Client: The target is a CoA-binding protein from Bradymonas sediminis: MNDAQITELLKKSKNVAVVGASTNPDKSSHKIPAYLLRSGFNIIPVHPKAEEIFGQRAYPSLQDIPVPVDIVDIFRPEPEIPDIAREAIAINAPVVWVQKGLKSQEAAQIAKDAGVTYFEDVCLGATVKRLGLGPDGDAK

The starting binder is a nanobody, numbered sequentially along its chain: QVQLQESGGGLVQAGGSLRLSCAASGSSVRYNDVTWYRQAPGKQREWVATMEFTGAKNYASSVEGRFTLSRDNAKNTVYLQMNSLKPEDTAVYYCNLEKRGDEYWGQGTQVTVSS

A model of the two together, with the target as the first chain:
Amino acid sequence: MNDAQITELLKKSKNVAVVGASTNPDKSSHKIPAYLLRSGFNIIPVHPKAEEIFGQRAYPSLQDIPVPVDIVDIFRPEPEIPDIAREAIAINAPVVWVQKGLKSQEAAQIAKDAGVTYFEDVCLGATVKRLGLGPDGDAK
Amino acid sequence: QVQLQESGGGLVQAGGSLRLSCAASGSSVRYNDVTWYRQAPGKQREWVATMEFTGAKNYASSVEGRFTLSRDNAKNTVYLQMNSLKPEDTAVYYCNLEKRGDEYWGQGTQVTVSS
Repeated sequence: MNDAQITELLKKSKNVAVVGASTNPDKSSHKIPAYLLRSGFNIIPVHPKAEEIFGQRAYPSLQDIPVPVDIVDIFRPEPEIPDIAREAIAINAPVVWVQKGLKSQEAAQIAKDAGVTYFEDVCLGATVKRLGLGPDGDAK
Repeated sequence: QVQLQESGGGLVQAGGSLRLSCAASGSSVRYNDVTWYRQAPGKQREWVATMEFTGAKNYASSVEGRFTLSRDNAKNTVYLQMNSLKPEDTAVYYCNLEKRGDEYWGQGTQVTVSS
């Protein structure tokens, strides 16, 4: 996808489920979702134990989320990513976004076979900032 | 079960260097975040640096540019290279591994930087 296509996709997206969100504010899996929250997205943390992260209600699984999910944003180890992609498909999420530093050929194939838009090894927060969609309306 | 062992501490003159090691067993440093903290006598524990499982590295402003994280997945070990050490770096250094919301701590290693 080119920048114009990604911009349109992100402008249509509201609900972002973050699998592997962290309660620790010094970690990327906290900072990036917090940035996305300030950028106007509804961030839905997925965490095995926490009930709340960045002031947002957290859920133990994607299946527990009571609203449609537009983007499943993944901060989990590569061996777990294929199963998370399957869960994203099961809840009808149209986009799977695997964060910078993470790749999964298996998850990419799963998403392709299901007609789900797939990104990997790219930071969603940096992309939002670069495309001018951040909290100031731009990274100007 | 999950155990962490720090090593590499010691006494060093200001401006010197040390390399700390955090060796893990019972869990993988490849798939879990490893964080260094330090605590000086009479002070609260302070975050120093985090090696995220993705390879992302984050540093406290007080150590950025002087301390460097690295990781050896085969040895299941995270390293903290500490250069240009200052007396205010004197502390017990602890490593922490976070796994699925649970935290595991080592016993710590003493770093003493003399003037």

Where do they meet?

Consultant: Mostly on the target's loops: around Asp26 and Lys27, from His47 to Lys49, from Phe75 to Pro77, and from Lys100 to Leu102. Helical residues, including Ser28 and Glu78 to Glu80, adjoin them. Every structure and binding outcome here is computed, not measured.

Client: Is the interaction likely to be reinforced by T54V, in the binder's CDR2?

Consultant: No, likely undermined. Valine rests against target Leu102 as threonine does, but binder Phe53 loses contact with target Phe75. Replacing the hydroxyl with a methyl gains no new partner, so the starting design remains the current lead.

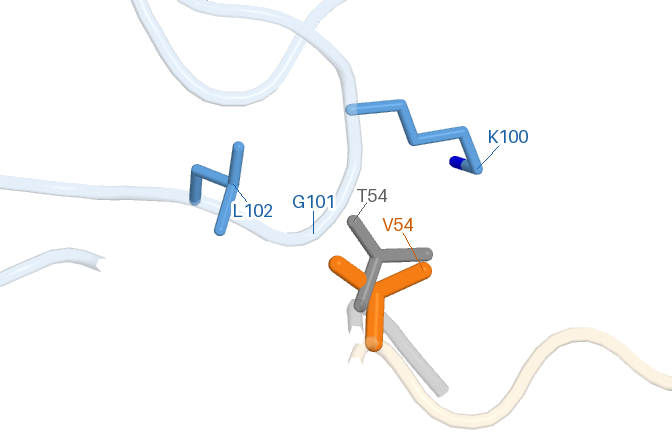
T54V near target Lys100, Gly101 and Leu102, with the old side chain gray, the new one orange and target residues blue. Throughout, dashed lines are the polar contacts of just the one model drawn; the text follows the consensus of the predictions, so the two can differ.

Client: Is binding impaired by D33G, F53Y and G101A together?

Consultant: Yes, severely, in the prediction. In the current lead, Asp33 forms a salt bridge with target Lys27, Phe53 lies against target Phe75, Arg76, Pro77 and Leu102, and binder Gly101 grazes target His47. This candidate has no reliable pose, so I cannot single out an edit.

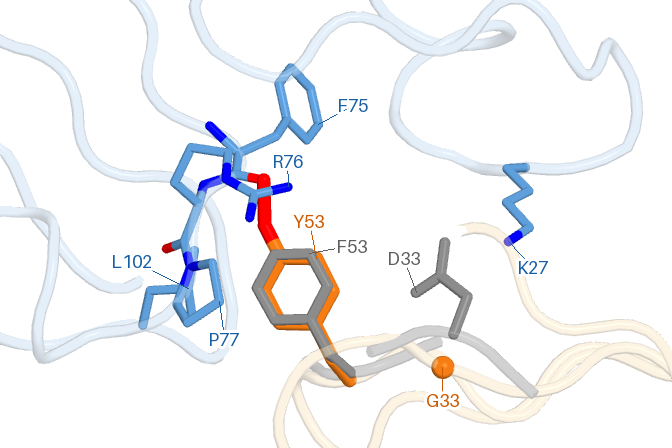
F53Y and D33G with target Lys27, Phe75, Arg76, Pro77 and Leu102.

Client: Any binding benefit from T54R?

Consultant: Yes, a predicted benefit. Arginine keeps the contact with target Leu102, reaches Phe75, and hydrogen-bonds to the target's Ser28 and Lys100 backbone. Its length and polar tip probably make up for binder Phe53 losing Phe75 and Leu102. This becomes the current lead.

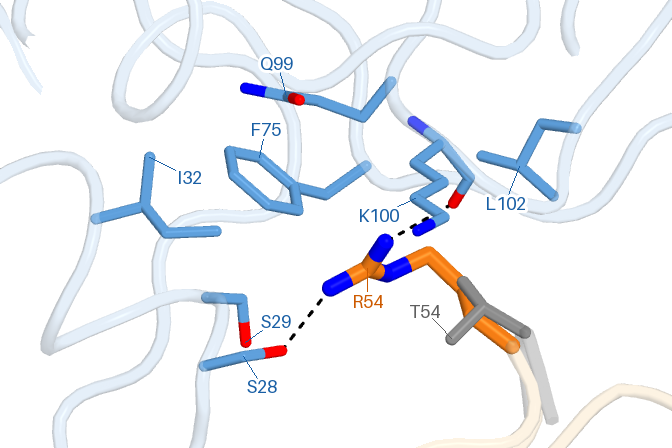
T54R with target Ser28, Phe75, Lys100 and Leu102.

Client: Consider Y31G, in CDR1. Does it raise, lower or preserve binding?

Consultant: It lowers predicted binding sharply. Tyr31 lies against target Pro77 and Pro79, and aromatic rings pair well with prolines. Glycine only brushes Pro77. Binder Phe53 regains target Phe75 and Leu102, apparently without compensating.

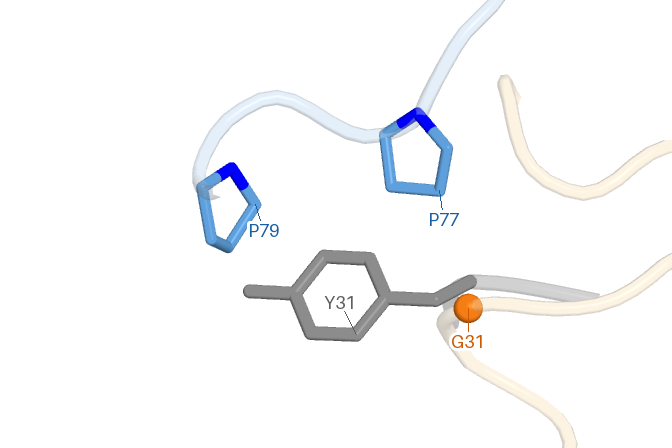
Y31G with target Pro77 and Pro79.

Client: How would you classify binding after F53H: increased, decreased or unchanged?

Consultant: Increased, as modelled. Histidine keeps phenylalanine's contacts with target Arg76 and Pro77, adds Leu102, and hydrogen-bonds to the backbone of Phe75. A flat ring with polar nitrogens seems to suit this mix of greasy surface and accessible backbone. The current lead now carries T54R and F53H.

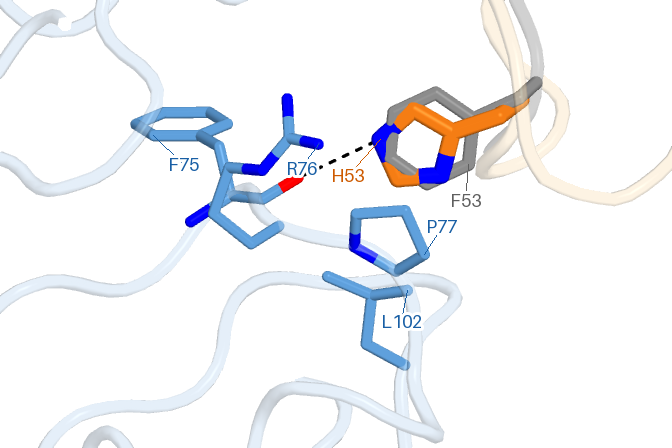
F53H with target Phe75, Arg76, Pro77 and Leu102.

Client: Is R100S, in CDR3, likely to reinforce the interaction?

Consultant: No, it likely weakens it. Binder Arg100 forms a salt bridge with target Glu80, despite sitting near the like charge of target Arg76. Serine only skims Pro48, Lys49 and Arg76 on the target. Losing the bridge seems to cost more than easing the repulsion gains.

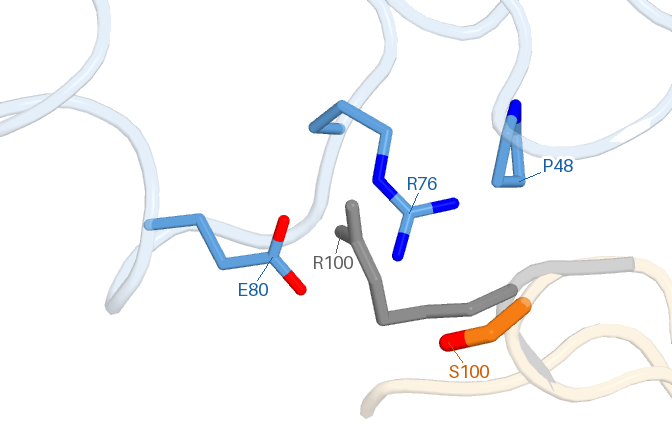
R100S with target Pro48, Arg76 and Glu80.

Client: Does Y31A impair binding?

Consultant: Yes, the predicted loss is large. Alanine still meets target Pro77 but loses Pro79. Taken with the glycine result, this suggests the position needs a side chain broad enough to cover both prolines.

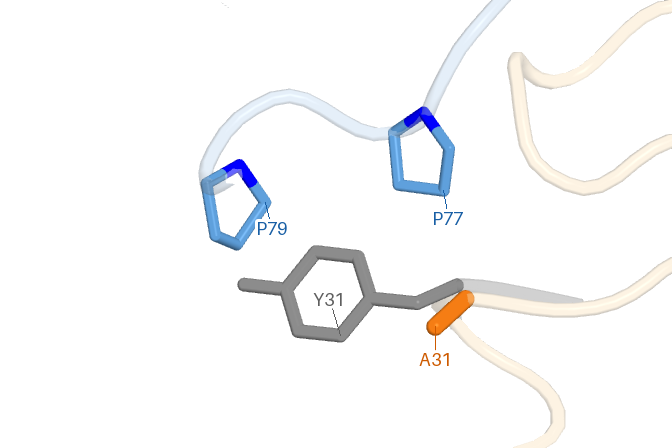
Y31A with target Pro77 and Pro79.

Client: Any benefit from D102A, in CDR3?

Consultant: None. It is a predicted liability. Binder Asp102 forms a salt bridge with target Lys49, whereas alanine scarcely reaches the lysine and offers its amino group no polar partner.

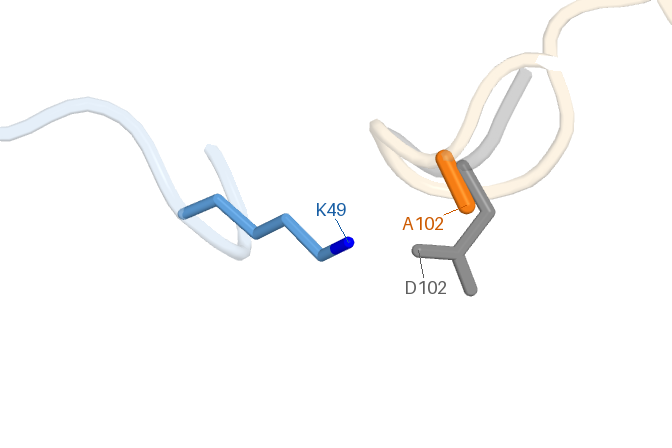
D102A with target Lys49.

Client: Consider H53F, R54I and R100Y together. Do they raise, lower or preserve binding?

Consultant: They lower computed binding greatly. Phe53 keeps the packing but drops the hydrogen bond to the target's Phe75 backbone. Ile54 retains only target Leu102, giving up arginine's hydrogen bonds. Tyr100 settles against target Gly20, His47, Pro48 and Arg76 but forfeits the bridge to Glu80. Trading polar links for packing may be the trouble, though each edit's share is unknown.

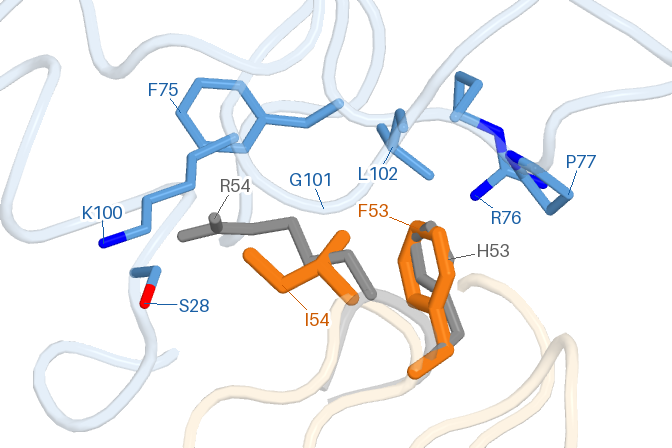
R54I and H53F with target Ser28, Phe75, Arg76, Pro77, Lys100 and Leu102.

Client: Is binding increased, decreased or unchanged with S28T, R54S and G101Y on the binder?

Consultant: Increased, by prediction. Binder Gly101 makes only glancing contact with target His47 and Lys49, while Tyr101 lies against His47, Pro48 and Arg76. Ser54 keeps target Gly101 and Leu102 but loses Phe75 and arginine's hydrogen bonds. Binder position 28, in CDR1, has no stable contact either way, and binder Thr50 and Glu52 stop packing against target Lys27. The new ring is a plausible source of the gain, but no candidate isolates it. All three edits join His53 in the current lead.

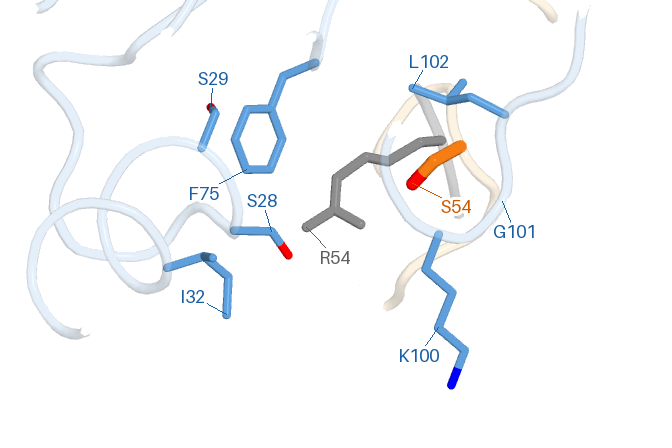
R54S with target Ser28, Phe75, Lys100, Gly101 and Leu102.

Client: Is the interaction likely to be reinforced by H53F alone?

Consultant: No, likely undermined. Phenylalanine touches target Phe75, Arg76, Pro77 and Leu102, but cannot make histidine's hydrogen bond to the Phe75 backbone. Binder Tyr101 also loses target Arg76. Histidine is thus favored in two backgrounds, plausibly for that bond.

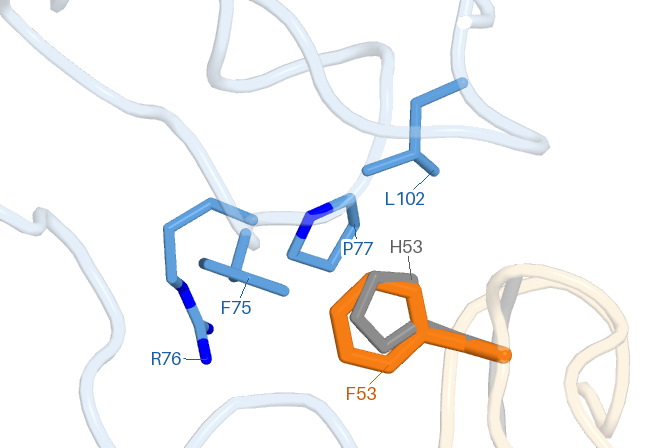
H53F with target Phe75, Arg76, Pro77 and Leu102.

Client: Is binding impaired by R30Y, D33W and D102E?

Consultant: Yes, heavily, as modelled. In the current lead, Arg30, Asp33 and Asp102 form salt bridges with target Glu78, Lys27 and Lys49, respectively. Tyrosine and tryptophan replace charge with bulk, while glutamate keeps the charge on a longer arm. No dependable pose emerges, so the loss cannot be assigned to one edit.

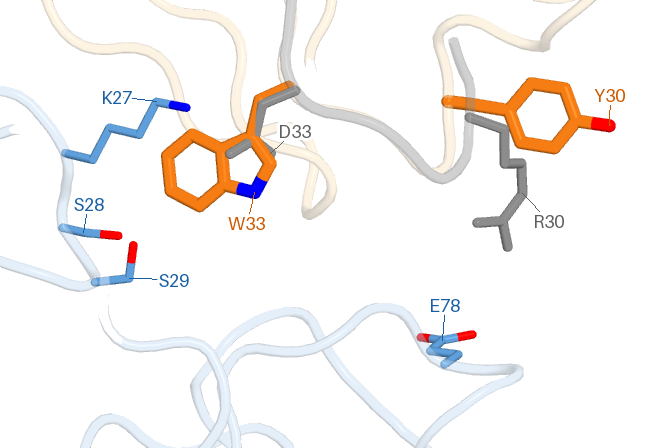
D33W and R30Y with target Lys27, Ser28, Ser29 and Glu78.

Client: Any benefit from D33G by itself?

Consultant: None. It is a major predicted liability. Asp33, in CDR1, both packs against target Lys27 and pairs with its charge, whereas glycine holds no lasting contact. Binder Tyr31 also slips off target Pro77, suggesting that the aspartate helps seat the loop. Its removal could explain both candidates that lack a reliable pose, though their other edits may contribute.

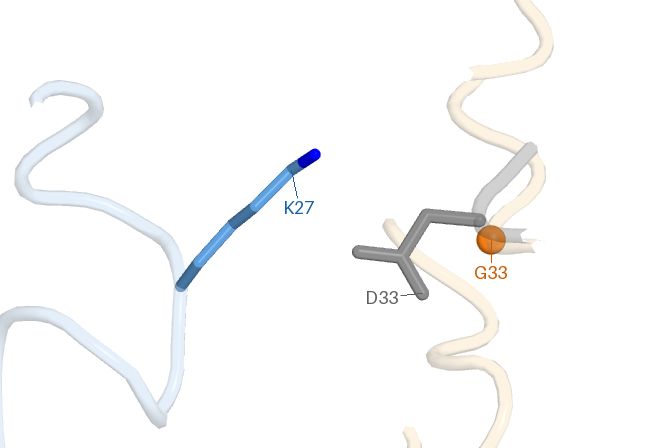
D33G with target Lys27.

Client: Consider N58I, in CDR2. Does it raise, lower or preserve binding?

Consultant: It roughly preserves predicted binding. Asparagine and isoleucine both just graze target Asp26, Ser28 and Lys31, so polarity seems to matter little at this fringe. The current lead keeps Asn58.

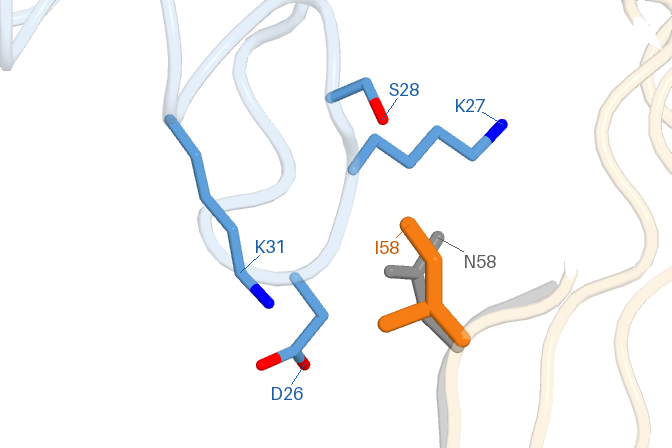
N58I with target Asp26, Lys27, Ser28 and Lys31.

Client: And how do you classify the effect of E52L, also in CDR2?

Consultant: Predicted binding is greatly decreased. Glu52 sits against target Ser28 and hydrogen-bonds to both its side chain and its backbone. Leucine only leans on target Lys27, which apparently cannot replace a carboxylate's hold on the serine.

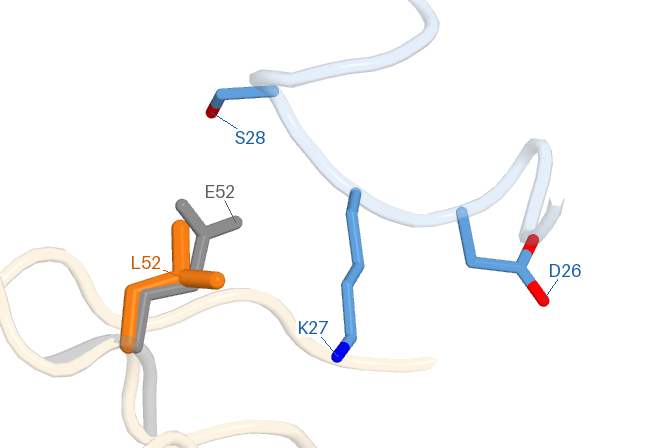
E52L with target Asp26, Lys27 and Ser28.

Client: Is D102N likely to reinforce the interaction?

Consultant: No, it likely leaves it about as is. The salt bridge to target Lys49 becomes a hydrogen bond. Since alanine falls short here and asparagine does not, a polar partner may matter more than a full charge. The current lead keeps Asp102.

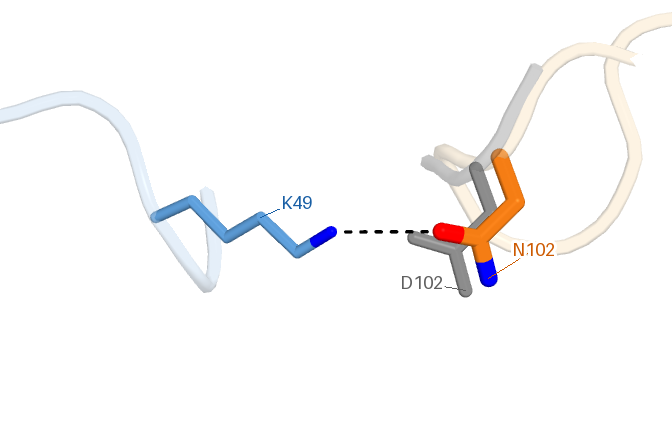
D102N with target Lys49.

Client: Which design comes out best overall?

Consultant: The one carrying S28T, F53H, T54S and G101Y relative to the start. Its predicted binding is far better, and its modelled interface is confident: QVQLQESGGGLVQAGGSLRLSCAASGSTVRYNDVTWYRQAPGKQREWVATMEHSGAKNYASSVEGRFTLSRDNAKNTVYLQMNSLKPEDTAVYYCNLEKRYDEYWGQGTQVTVSS

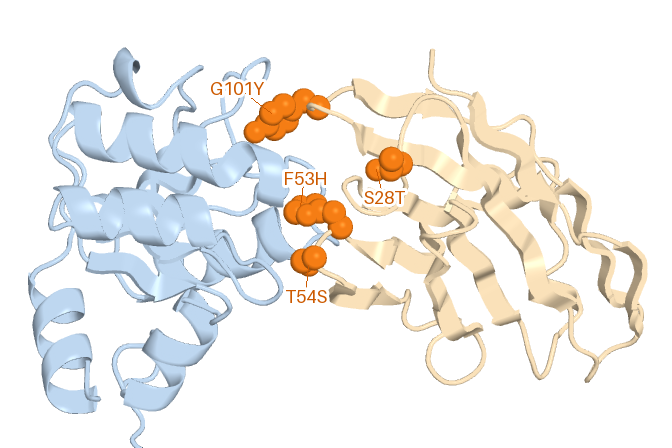
The whole final complex, with the target pale blue, the binder pale orange and side chains that differ from the start as orange spheres.

Client: So what does this target want from a binder?

Consultant: The predictions most strongly favor Asp33 against target Lys27, Glu52 hydrogen-bonding to target Ser28, and Tyr31 covering target Pro77 and Pro79. They also favor histidine at binder position 53, for packing plus a bond to the target's Phe75 backbone, and aspartate or asparagine at 102, facing target Lys49.

Binder Tyr101 against target His47, Pro48 and Arg76 looks useful, as does Ser54, though they arrive together. At 54, arginine beats threonine and valine trails it. Arginine is preferred to serine at 100, although its bridge to target Glu80 is not among the final contacts. Binder Arg30, Trp47 and Glu98 meet target Glu78, Asp26 and Lys27, respectively, but none is edited alone.

The predictions argue against shrinking Tyr31, stripping the acid from 33 or 52, and replacing hydrogen-bonding side chains at 53, 54 or 102 with purely nonpolar ones.